Scientist: A phenylalanine on one of the target's strands sits amid a greasy patch, with charged residues around the rim. The protein is a Nudix hydrolase domain-containing protein from an Acidobacteriota bacterium, and the binder is a 65-residue minibinder.

Target: MLIDTVNKVDQVTGTIEKAAALDAGVNFRVVHVFVFNDKGELLIQQIPQGKRHAGMWGSSVAGYVYSGESYEQAALRRLRQELGIDTPQRTIHTPMPLILKTTMKEGEADKFIALFTTKTSLSPVPNSAEVAAINWINVDDVEGLAQAGMRQFTPTFLHLIEAIKKQETTP

Starting binder: MFKIFKILRVMYKHDVGDEKSNKWAEAIGEYGLKSPEAKKAFEKFKKKNKHDKKLLKELEEILSE

Computed backbone of the complex, before any changes:
Amino acid sequence: MLIDTVNKVDQVTGTIEKAAALDAGVNFRVVHVFVFNDKGELLIQQIPQGKRHAGMWGSSVAGYVYSGESYEQAALRRLRQELGIDTPQRTIHTPMPLILKTTMKEGEADKFIALFTTKTSLSPVPNSAEVAAINWINVDDVEGLAQAGMRQFTPTFLHLIEAIKKQETTP
Amino acid sequence: MFKIFKILRVMYKHDVGDEKSNKWAEAIGEYGLKSPEAKKAFEKFKKKNKHDKKLLKELEEILSE
């Protein structure tokens, strides 16, 4: 499966096999989605055994952006593949707003991240091959749970929470 | 609670999910809540939703925090 490589300003420069991207030290694109329920709770997912960061909790869905996909197309694909969420429903969370673009270092490379939000009134159907567990939490509890050692969150998820917090305090 | 999530929750509560609400949320994300771009997007949102005074009151309260 091919993904795009990008320059420092998120412009496509080439392609690489997904499995080789981290070792190659190239910049690449990922997408994250925060899914909320009617109560305003955030869905988090637990990474399954056998994957990087196994057992940690993170965004509702996340994944690489495939070559030929937009960030939004990748977000819709991951929602379907990981949680069984089909966004063509007539609801207030369609279309799905992009609320943050940020970068994070992966070794020497930059990982470019687009974060979208959406709402579902339906129960997610997690794909057991990709998702170990799901839970609904109050997003305000993330920092406290992490600091108390009560829940292990992925570095990327914590980066996203911190980036949103910084964005709100910027004049 | 983060203001962007409070704003989205109020919009979801009032069954708001139109293009203007989406553009406002995106402007907050791209430029920041206090940016000229987000303020302009909010003015367009308010014009489209001017008849829903309870919605606008709740959103103004969040913005004034």

Colleague: That residue is the target's Phe36. Every structure and binding outcome here is computed from models, not measured. Each trial is compared with the best design so far, the reference.

Scientist: Take Phe5→Tyr/Gly17→Leu. In the binder's first helix, Phe5 rests on target Phe34, Phe36, Val139 and Ile164, while loop residue Gly17 grazes target Ile92 and Pro95. Does this undermine what the reference does well?

Colleague: Yes, predicted binding falls sharply, and no reliable arrangement emerges. A hydroxyl may be costly in that greasy pocket, though leucine could also strain the loop.

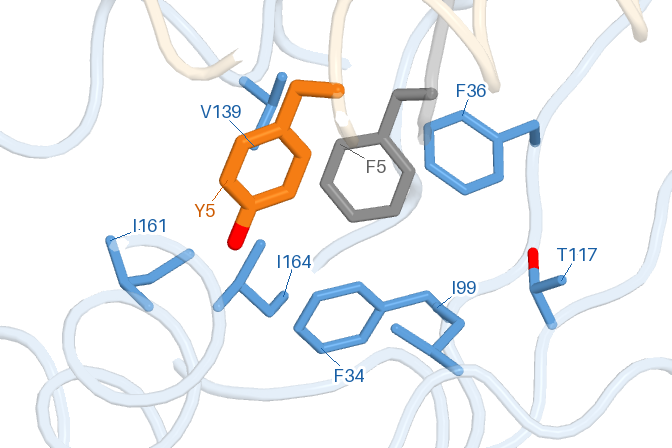
Phe5→Tyr near target Phe34, Phe36, Val139 and Ile164, with the old side chain gray, the new one orange and target residues blue. These views use one predicted model apiece and draw its polar contacts as dashes; the text counts only contacts that most of the models share.

Scientist: Next is Phe2→Asn/Ile4→Leu. Phe2, in the opening loop, lies against target Ile161, Ile164, Lys165 and Glu168. Ile4 touches target Ile99, and its backbone hydrogen-bonds to Glu168. What is the expected outcome?

Colleague: Likely much improved, and this becomes the reference. Asn2 hydrogen-bonds to the target's Ile164 backbone and leans on Lys165, while Leu4 reaches both Ile99 and Ile164. Farther away, binder Asp15 gains a salt bridge to target Lys119, Glu19 meets Pro95, and Asn22 bonds to the Pro95 backbone, though Ala25 loses its packing on Pro97. The binder seems to settle differently, and neither swap can take sole credit.

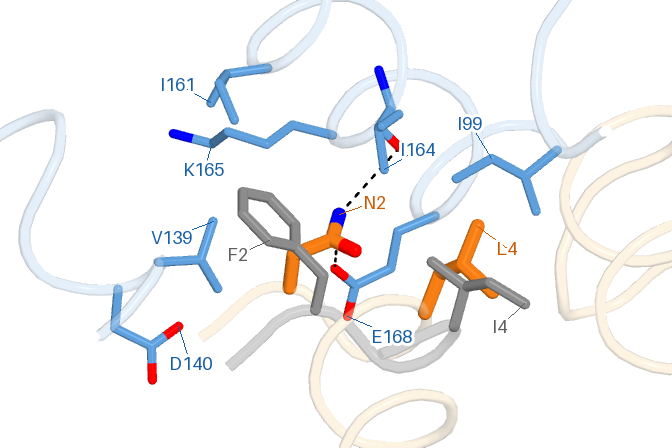
Phe2→Asn/Ile4→Leu beside target Ile99, Ile161, Ile164, Lys165 and Glu168.

Scientist: Does Phe5→Tyr/Asp15→Tyr improve binding? Phe5's pocket now includes target Ile161, and loop residue Asp15 has that salt bridge plus a hydrogen bond to target His93.

Colleague: No, predicted binding is far worse, with no dependable placement. Tyr15 cannot form the salt bridge, and Tyr5 again brings a hydroxyl to a nonpolar pocket. Either could be responsible.

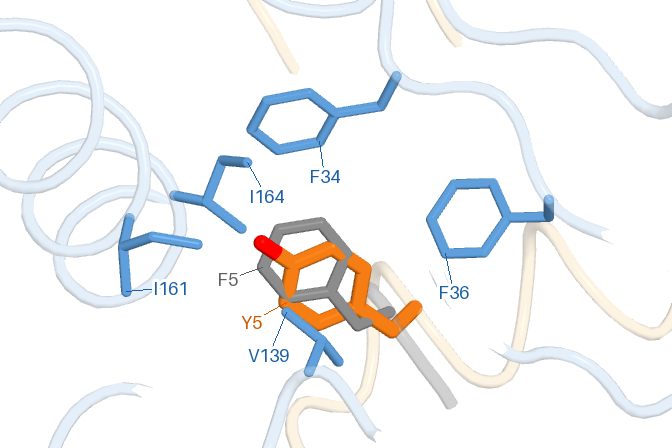
Phe5→Tyr among target Phe34, Phe36, Val139, Ile161 and Ile164.

Scientist: Consider Asn2→Phe/Asn22→Asp. Asn2 bonds to the target's Ile164 backbone. Asn22, in the second helix, bonds to the Pro95 backbone and touches Pro97. Does this undercut the reference?

Colleague: Yes, heavily, in the prediction. Phe2 lies on target Ile161, Lys165 and Glu168, and Asp22 still touches Pro97, but both hydrogen bonds vanish, as does binder Glu19's contact with Pro95. Asparagine can donate a hydrogen bond to a backbone carbonyl, which neither replacement side chain normally can, and that may explain the drop.

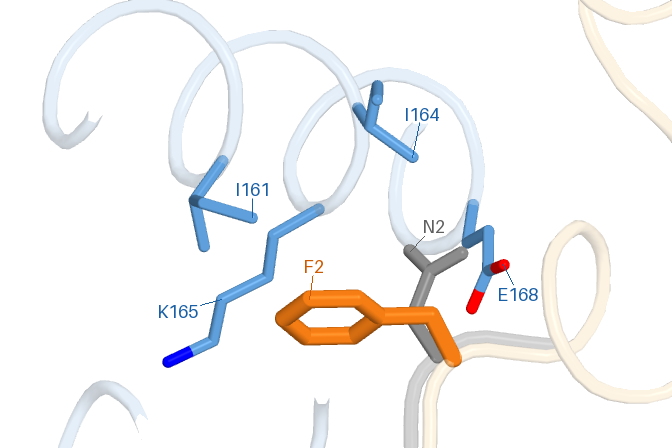
Asn2→Phe beside target Ile161, Ile164, Lys165 and Glu168.

Scientist: What is expected of Lys13→Asn/Glu19→Asp? Lys13, in the first helix, brushes target Asp38, and Glu19, in the second, rests on target Pro95.

Colleague: Likely severely impaired, and the model cannot place the binder with confidence. Both side chains shorten and favor helices less, but such modest contacts don't really explain so large a loss.

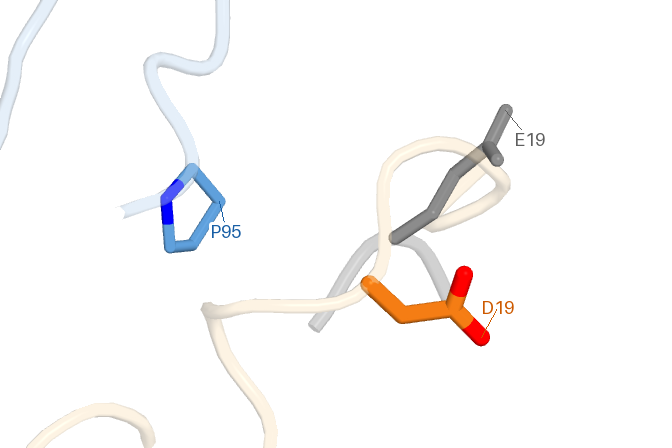
Glu19→Asp next to target Pro95.

Scientist: Does Asn2→Lys/Tyr12→Phe help? Asn2 holds the target's Ile164 backbone. Tyr12, in the first helix, lies against target Phe36, Thr117, Thr118 and Lys119, hydrogen-bonding to Thr117 and, through its backbone, to Lys119.

Colleague: No, modelled binding is much worse, without a trustworthy pose. Phe12 keeps the ring but lacks the hydroxyl, and Lys2 would put a positive charge near target Lys165. Both are plausible causes.

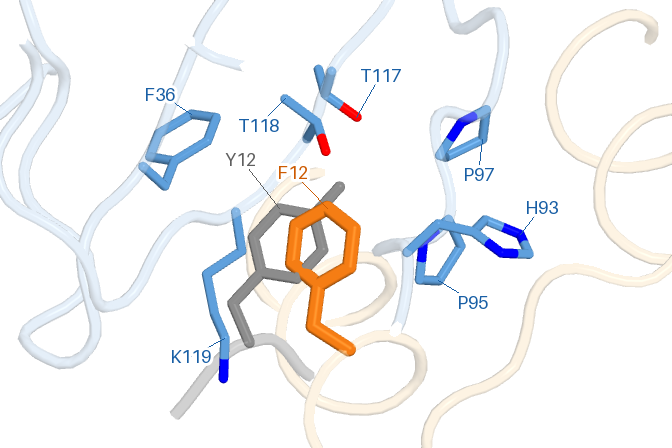
Tyr12→Phe near target Phe36, Thr117, Thr118 and Lys119.

Scientist: In Leu8→Thr/Glu26→Arg, the first helix's Leu8 touches target Ile99 and Thr117. The second helix's Glu26 lies on target Pro97 and bonds to the Leu98 backbone. Does this undermine the reference?

Colleague: Yes, the predicted loss is large, and no convincing complex forms. Threonine offers less nonpolar surface, and arginine cannot accept a hydrogen bond from a backbone amide as glutamate can, so both helices may lose their footing.

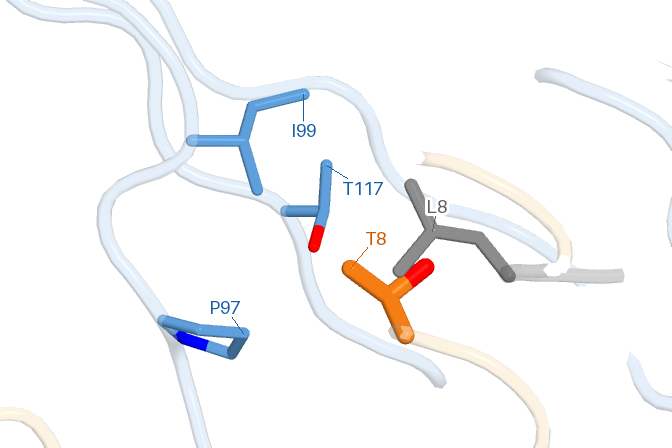
Leu8→Thr near target Pro97, Ile99 and Thr117.

Scientist: Give me the outlook for Tyr12→Arg/Val16→Lys. Tyr12 spans target Phe36 and the stretch from Thr117 to Lys119, while loop residue Val16 skims target His93.

Colleague: Likely far weaker than the reference, with the pose unresolved. The swaps remove an aromatic ring and add positive charge near target Lys119, which could repel them.

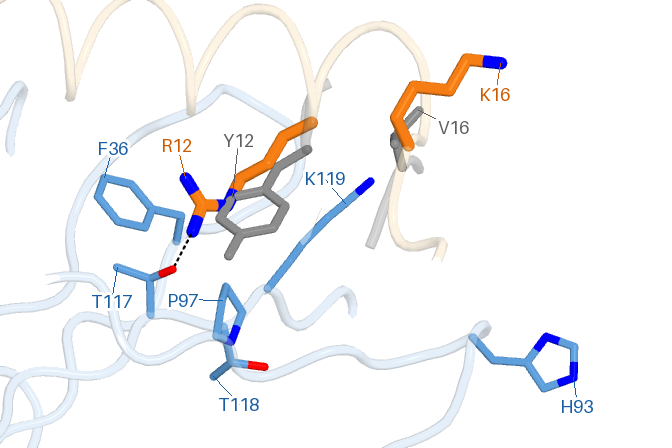
Tyr12→Arg/Val16→Lys near target Phe36, His93, Thr117 and Lys119.

Scientist: Does Leu8→Lys/Glu30→Arg improve binding? Leu8 covers target Ile99 and Thr117, and the second helix's Glu30 only just reaches target Gln167.

Colleague: No, it is predicted to be far worse, with no clear docking position. Since Glu30 makes so little contact, I suspect the charge at position 8. Like threonine, lysine may be too polar beside target Ile99.

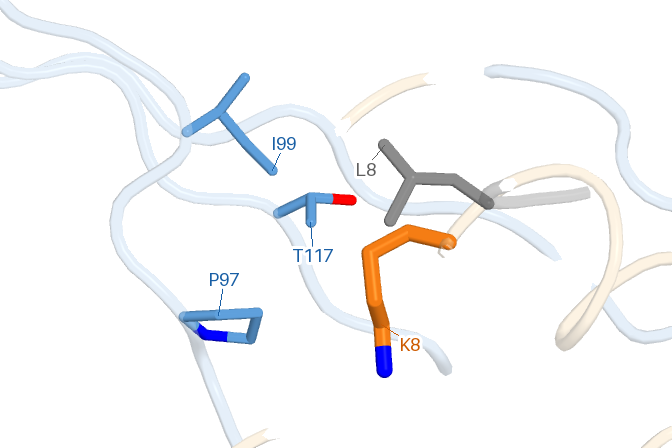
Leu8→Lys near target Pro97, Ile99 and Thr117.

Scientist: Now Phe5→Val/Ile28→Val. Phe5 fills the pocket at target Phe34 and Phe36, and the second helix's Ile28 grazes target Gln167. Does the pair erode the reference's hold?

Colleague: Yes, greatly, according to the model. Val28 still grazes Gln167, but Val5 keeps only a faint touch on target Ile164, and binder Lys3 loses its backbone bond to Glu168. Valine is greasy but probably too small to fill the pocket.

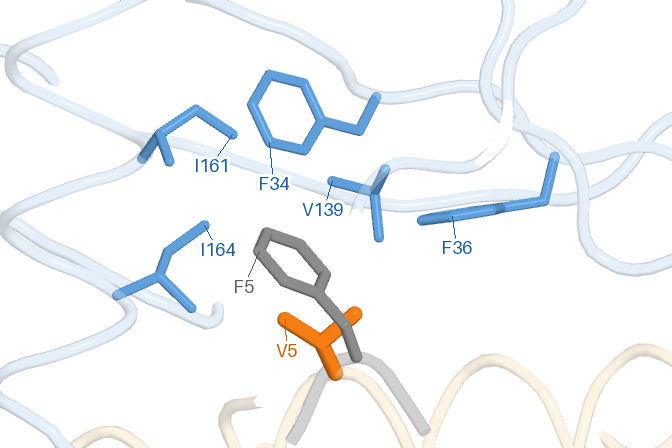
Phe5→Val among target Phe34, Phe36, Val139, Ile161 and Ile164.

Scientist: What is the forecast for Tyr12→Arg/Gly17→Asp? Tyr12 packs and hydrogen-bonds along the target's Thr117 strand, while Gly17 lightly meets target His93 and Pro95.

Colleague: Likely badly impaired, and the binder's position is uncertain. Arg12 fares poorly with a different companion swap, which points toward the loss of tyrosine without clearing Asp17.

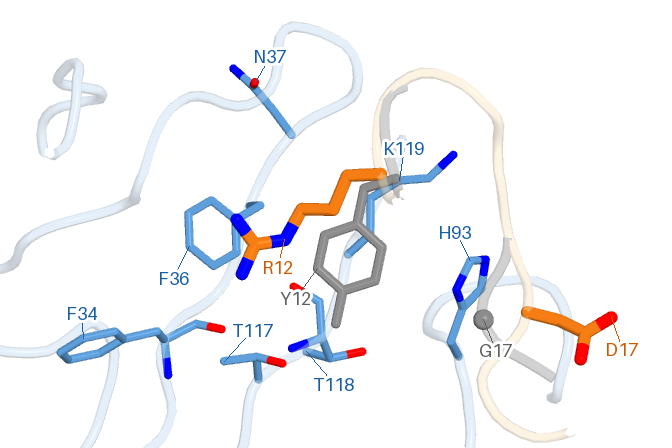
Tyr12→Arg/Gly17→Asp, laid onto the earlier design's pose, near target Phe36, His93, Thr117 and Lys119.

Scientist: Is Tyr12→Leu/Leu33→Arg an improvement? Tyr12 leans on target Phe36 and bonds to Thr117. Leu33, in a binder loop, brushes target Gln167 and Glu168.

Colleague: No, computed binding drops steeply, and no credible pose is found. Leucine lacks both the flat ring and the hydroxyl, so nonpolar bulk may not suffice at position 12, although Arg33 could contribute.

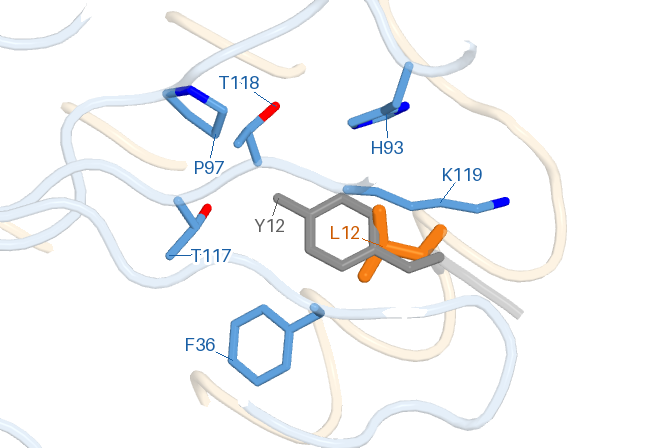
Tyr12→Leu near target Phe36, Thr117, Thr118 and Lys119.

Scientist: Does Tyr12→Lys/Glu19→Gly undermine the reference? Tyr12 sits against target Phe36 and Lys119, and Glu19 against target Pro95.

Colleague: Yes, it is expected to bind far less well, and the complex stays ill-defined. Lysine cannot reproduce tyrosine's shape, while glycine removes the side chain that meets Pro95 and may loosen the second helix.

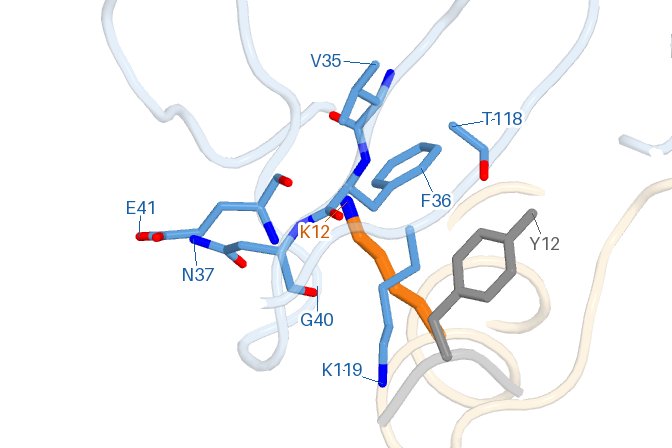
Tyr12→Lys, laid onto the earlier design's pose, near target Phe36, Thr118 and Lys119.

Scientist: How should Val16→Glu/Leu33→Ile fare? Both are loop positions, with Val16 skimming target His93 and Leu33 skimming target Gln167 and Glu168.

Colleague: Likely impaired relative to the reference, though less drastically. The new residues keep the same glancing contacts, so these don't explain the decline.

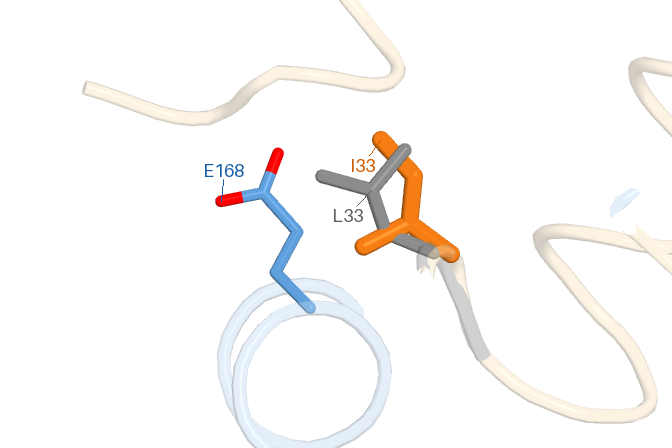
Leu33→Ile beside target Glu168.

Scientist: Does Lys13→Gln/Gly17→Thr improve binding? Lys13 scarcely reaches target Asp38, and Gly17 scarcely reaches target His93 and Pro95.

Colleague: Yes, predicted binding is better, and these swaps join Asn2 and Leu4 in the new reference. Gln13 rests on target Lys39 and hydrogen-bonds to its backbone, while Thr17 nestles against target His93 and Lys119. Binder Asn22 loses its bond to Pro95. Turning marginal contacts into firmer ones probably outweighs that, though the swaps' shares can't be separated.

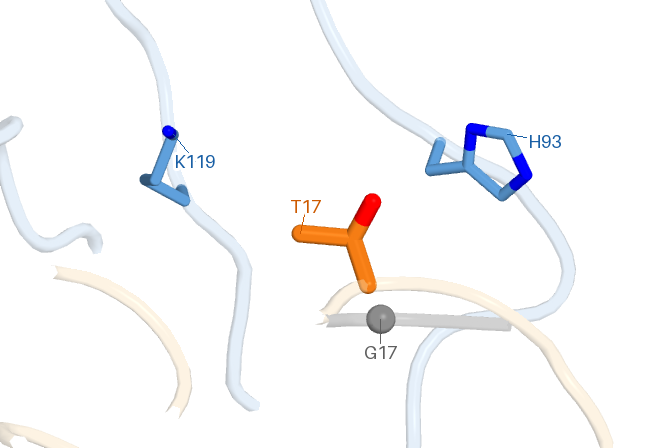
Gly17→Thr beside target His93 and Lys119.

Scientist: Trp24→Tyr/Ala25→Val alters the second helix. Trp24 has no lasting contact with the target, and Ala25 grazes target Ile99. Does it undermine the reference?

Colleague: No, it keeps pace in the prediction, and the reference stays. Tyr24 also lacks steady contact. Val25 sits on target Pro97 and Ile99, and binder Asn22 regains its Pro95 bond, but Thr17 loses Lys119 and Glu19 loses Pro95. The gains and losses seem to cancel.

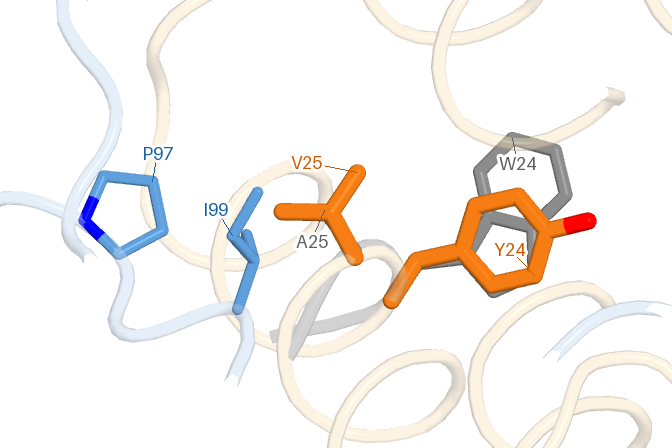
Trp24→Tyr/Ala25→Val near target Pro97 and Ile99.

Scientist: What is expected from Phe5→Tyr/Asp18→Lys? Phe5 occupies the pocket of target Phe34, Phe36, Val139, Ile161 and Ile164, and loop residue Asp18 has no persistent target contact.

Colleague: Likely greatly impaired, with no reliable pose. Tyr5 does badly beside each of its companion swaps, and this companion replaces a residue that isn't holding the target. That strengthens the inference that the pocket dislikes a hydroxyl.

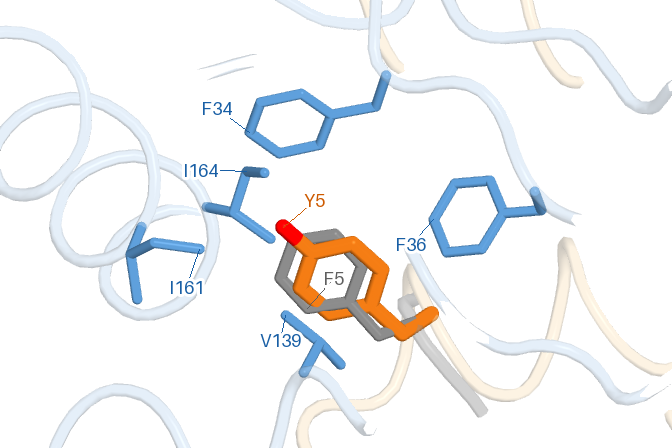
Phe5→Tyr within the group of target Phe34, Phe36, Val139, Ile161 and Ile164.

Scientist: Which design comes out best overall?

Colleague: The one carrying Phe2→Asn/Ile4→Leu/Lys13→Gln/Gly17→Thr. Its interface is modelled with confidence, and its predicted binding is far better than the start's.

Final binder: MNKLFKILRVMYQHDVTDEKSNKWAEAIGEYGLKSPEAKKAFEKFKKKNKHDKKLLKELEEILSE

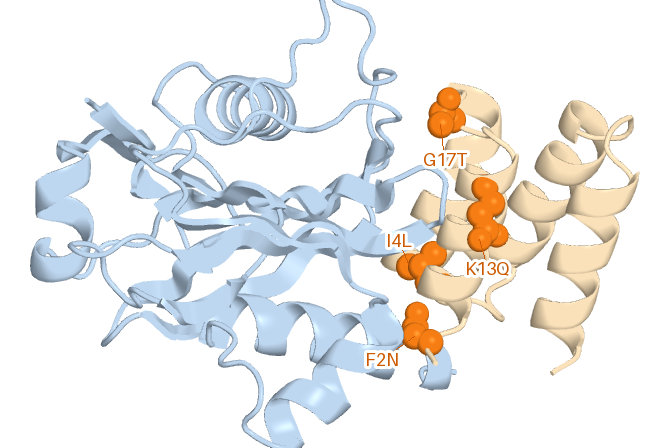
The whole final complex, with the target pale blue, the binder pale orange and side chains that differ from the start as orange spheres.

Scientist: So what does this target want from a binder?

Colleague: The predictions favor phenylalanine at binder position 5, filling the greasy pocket, and tyrosine at 12, lying on target Phe36 and bonding to Thr117. They also favor leucine at 4 and 8, on the side facing target Ile99.

Around that core they favor well-placed polar groups. Binder Asn2, Gln13 and Glu26 bond to the target backbone at Ile164, Lys39 and Leu98. Binder Arg9 and Asp15 form salt bridges with target Asp140 and Lys119, and Thr17 tucks against His93 and Lys119. Binder Glu19 and Asn22 cover target Pro95 and Pro97.

Since the swaps come in pairs, each preference is an inference. The predictions argue against a hydroxyl or a small side chain at 5, polar residues at 8, shortening Glu19, and trading Tyr12 for phenylalanine, leucine or a positive charge.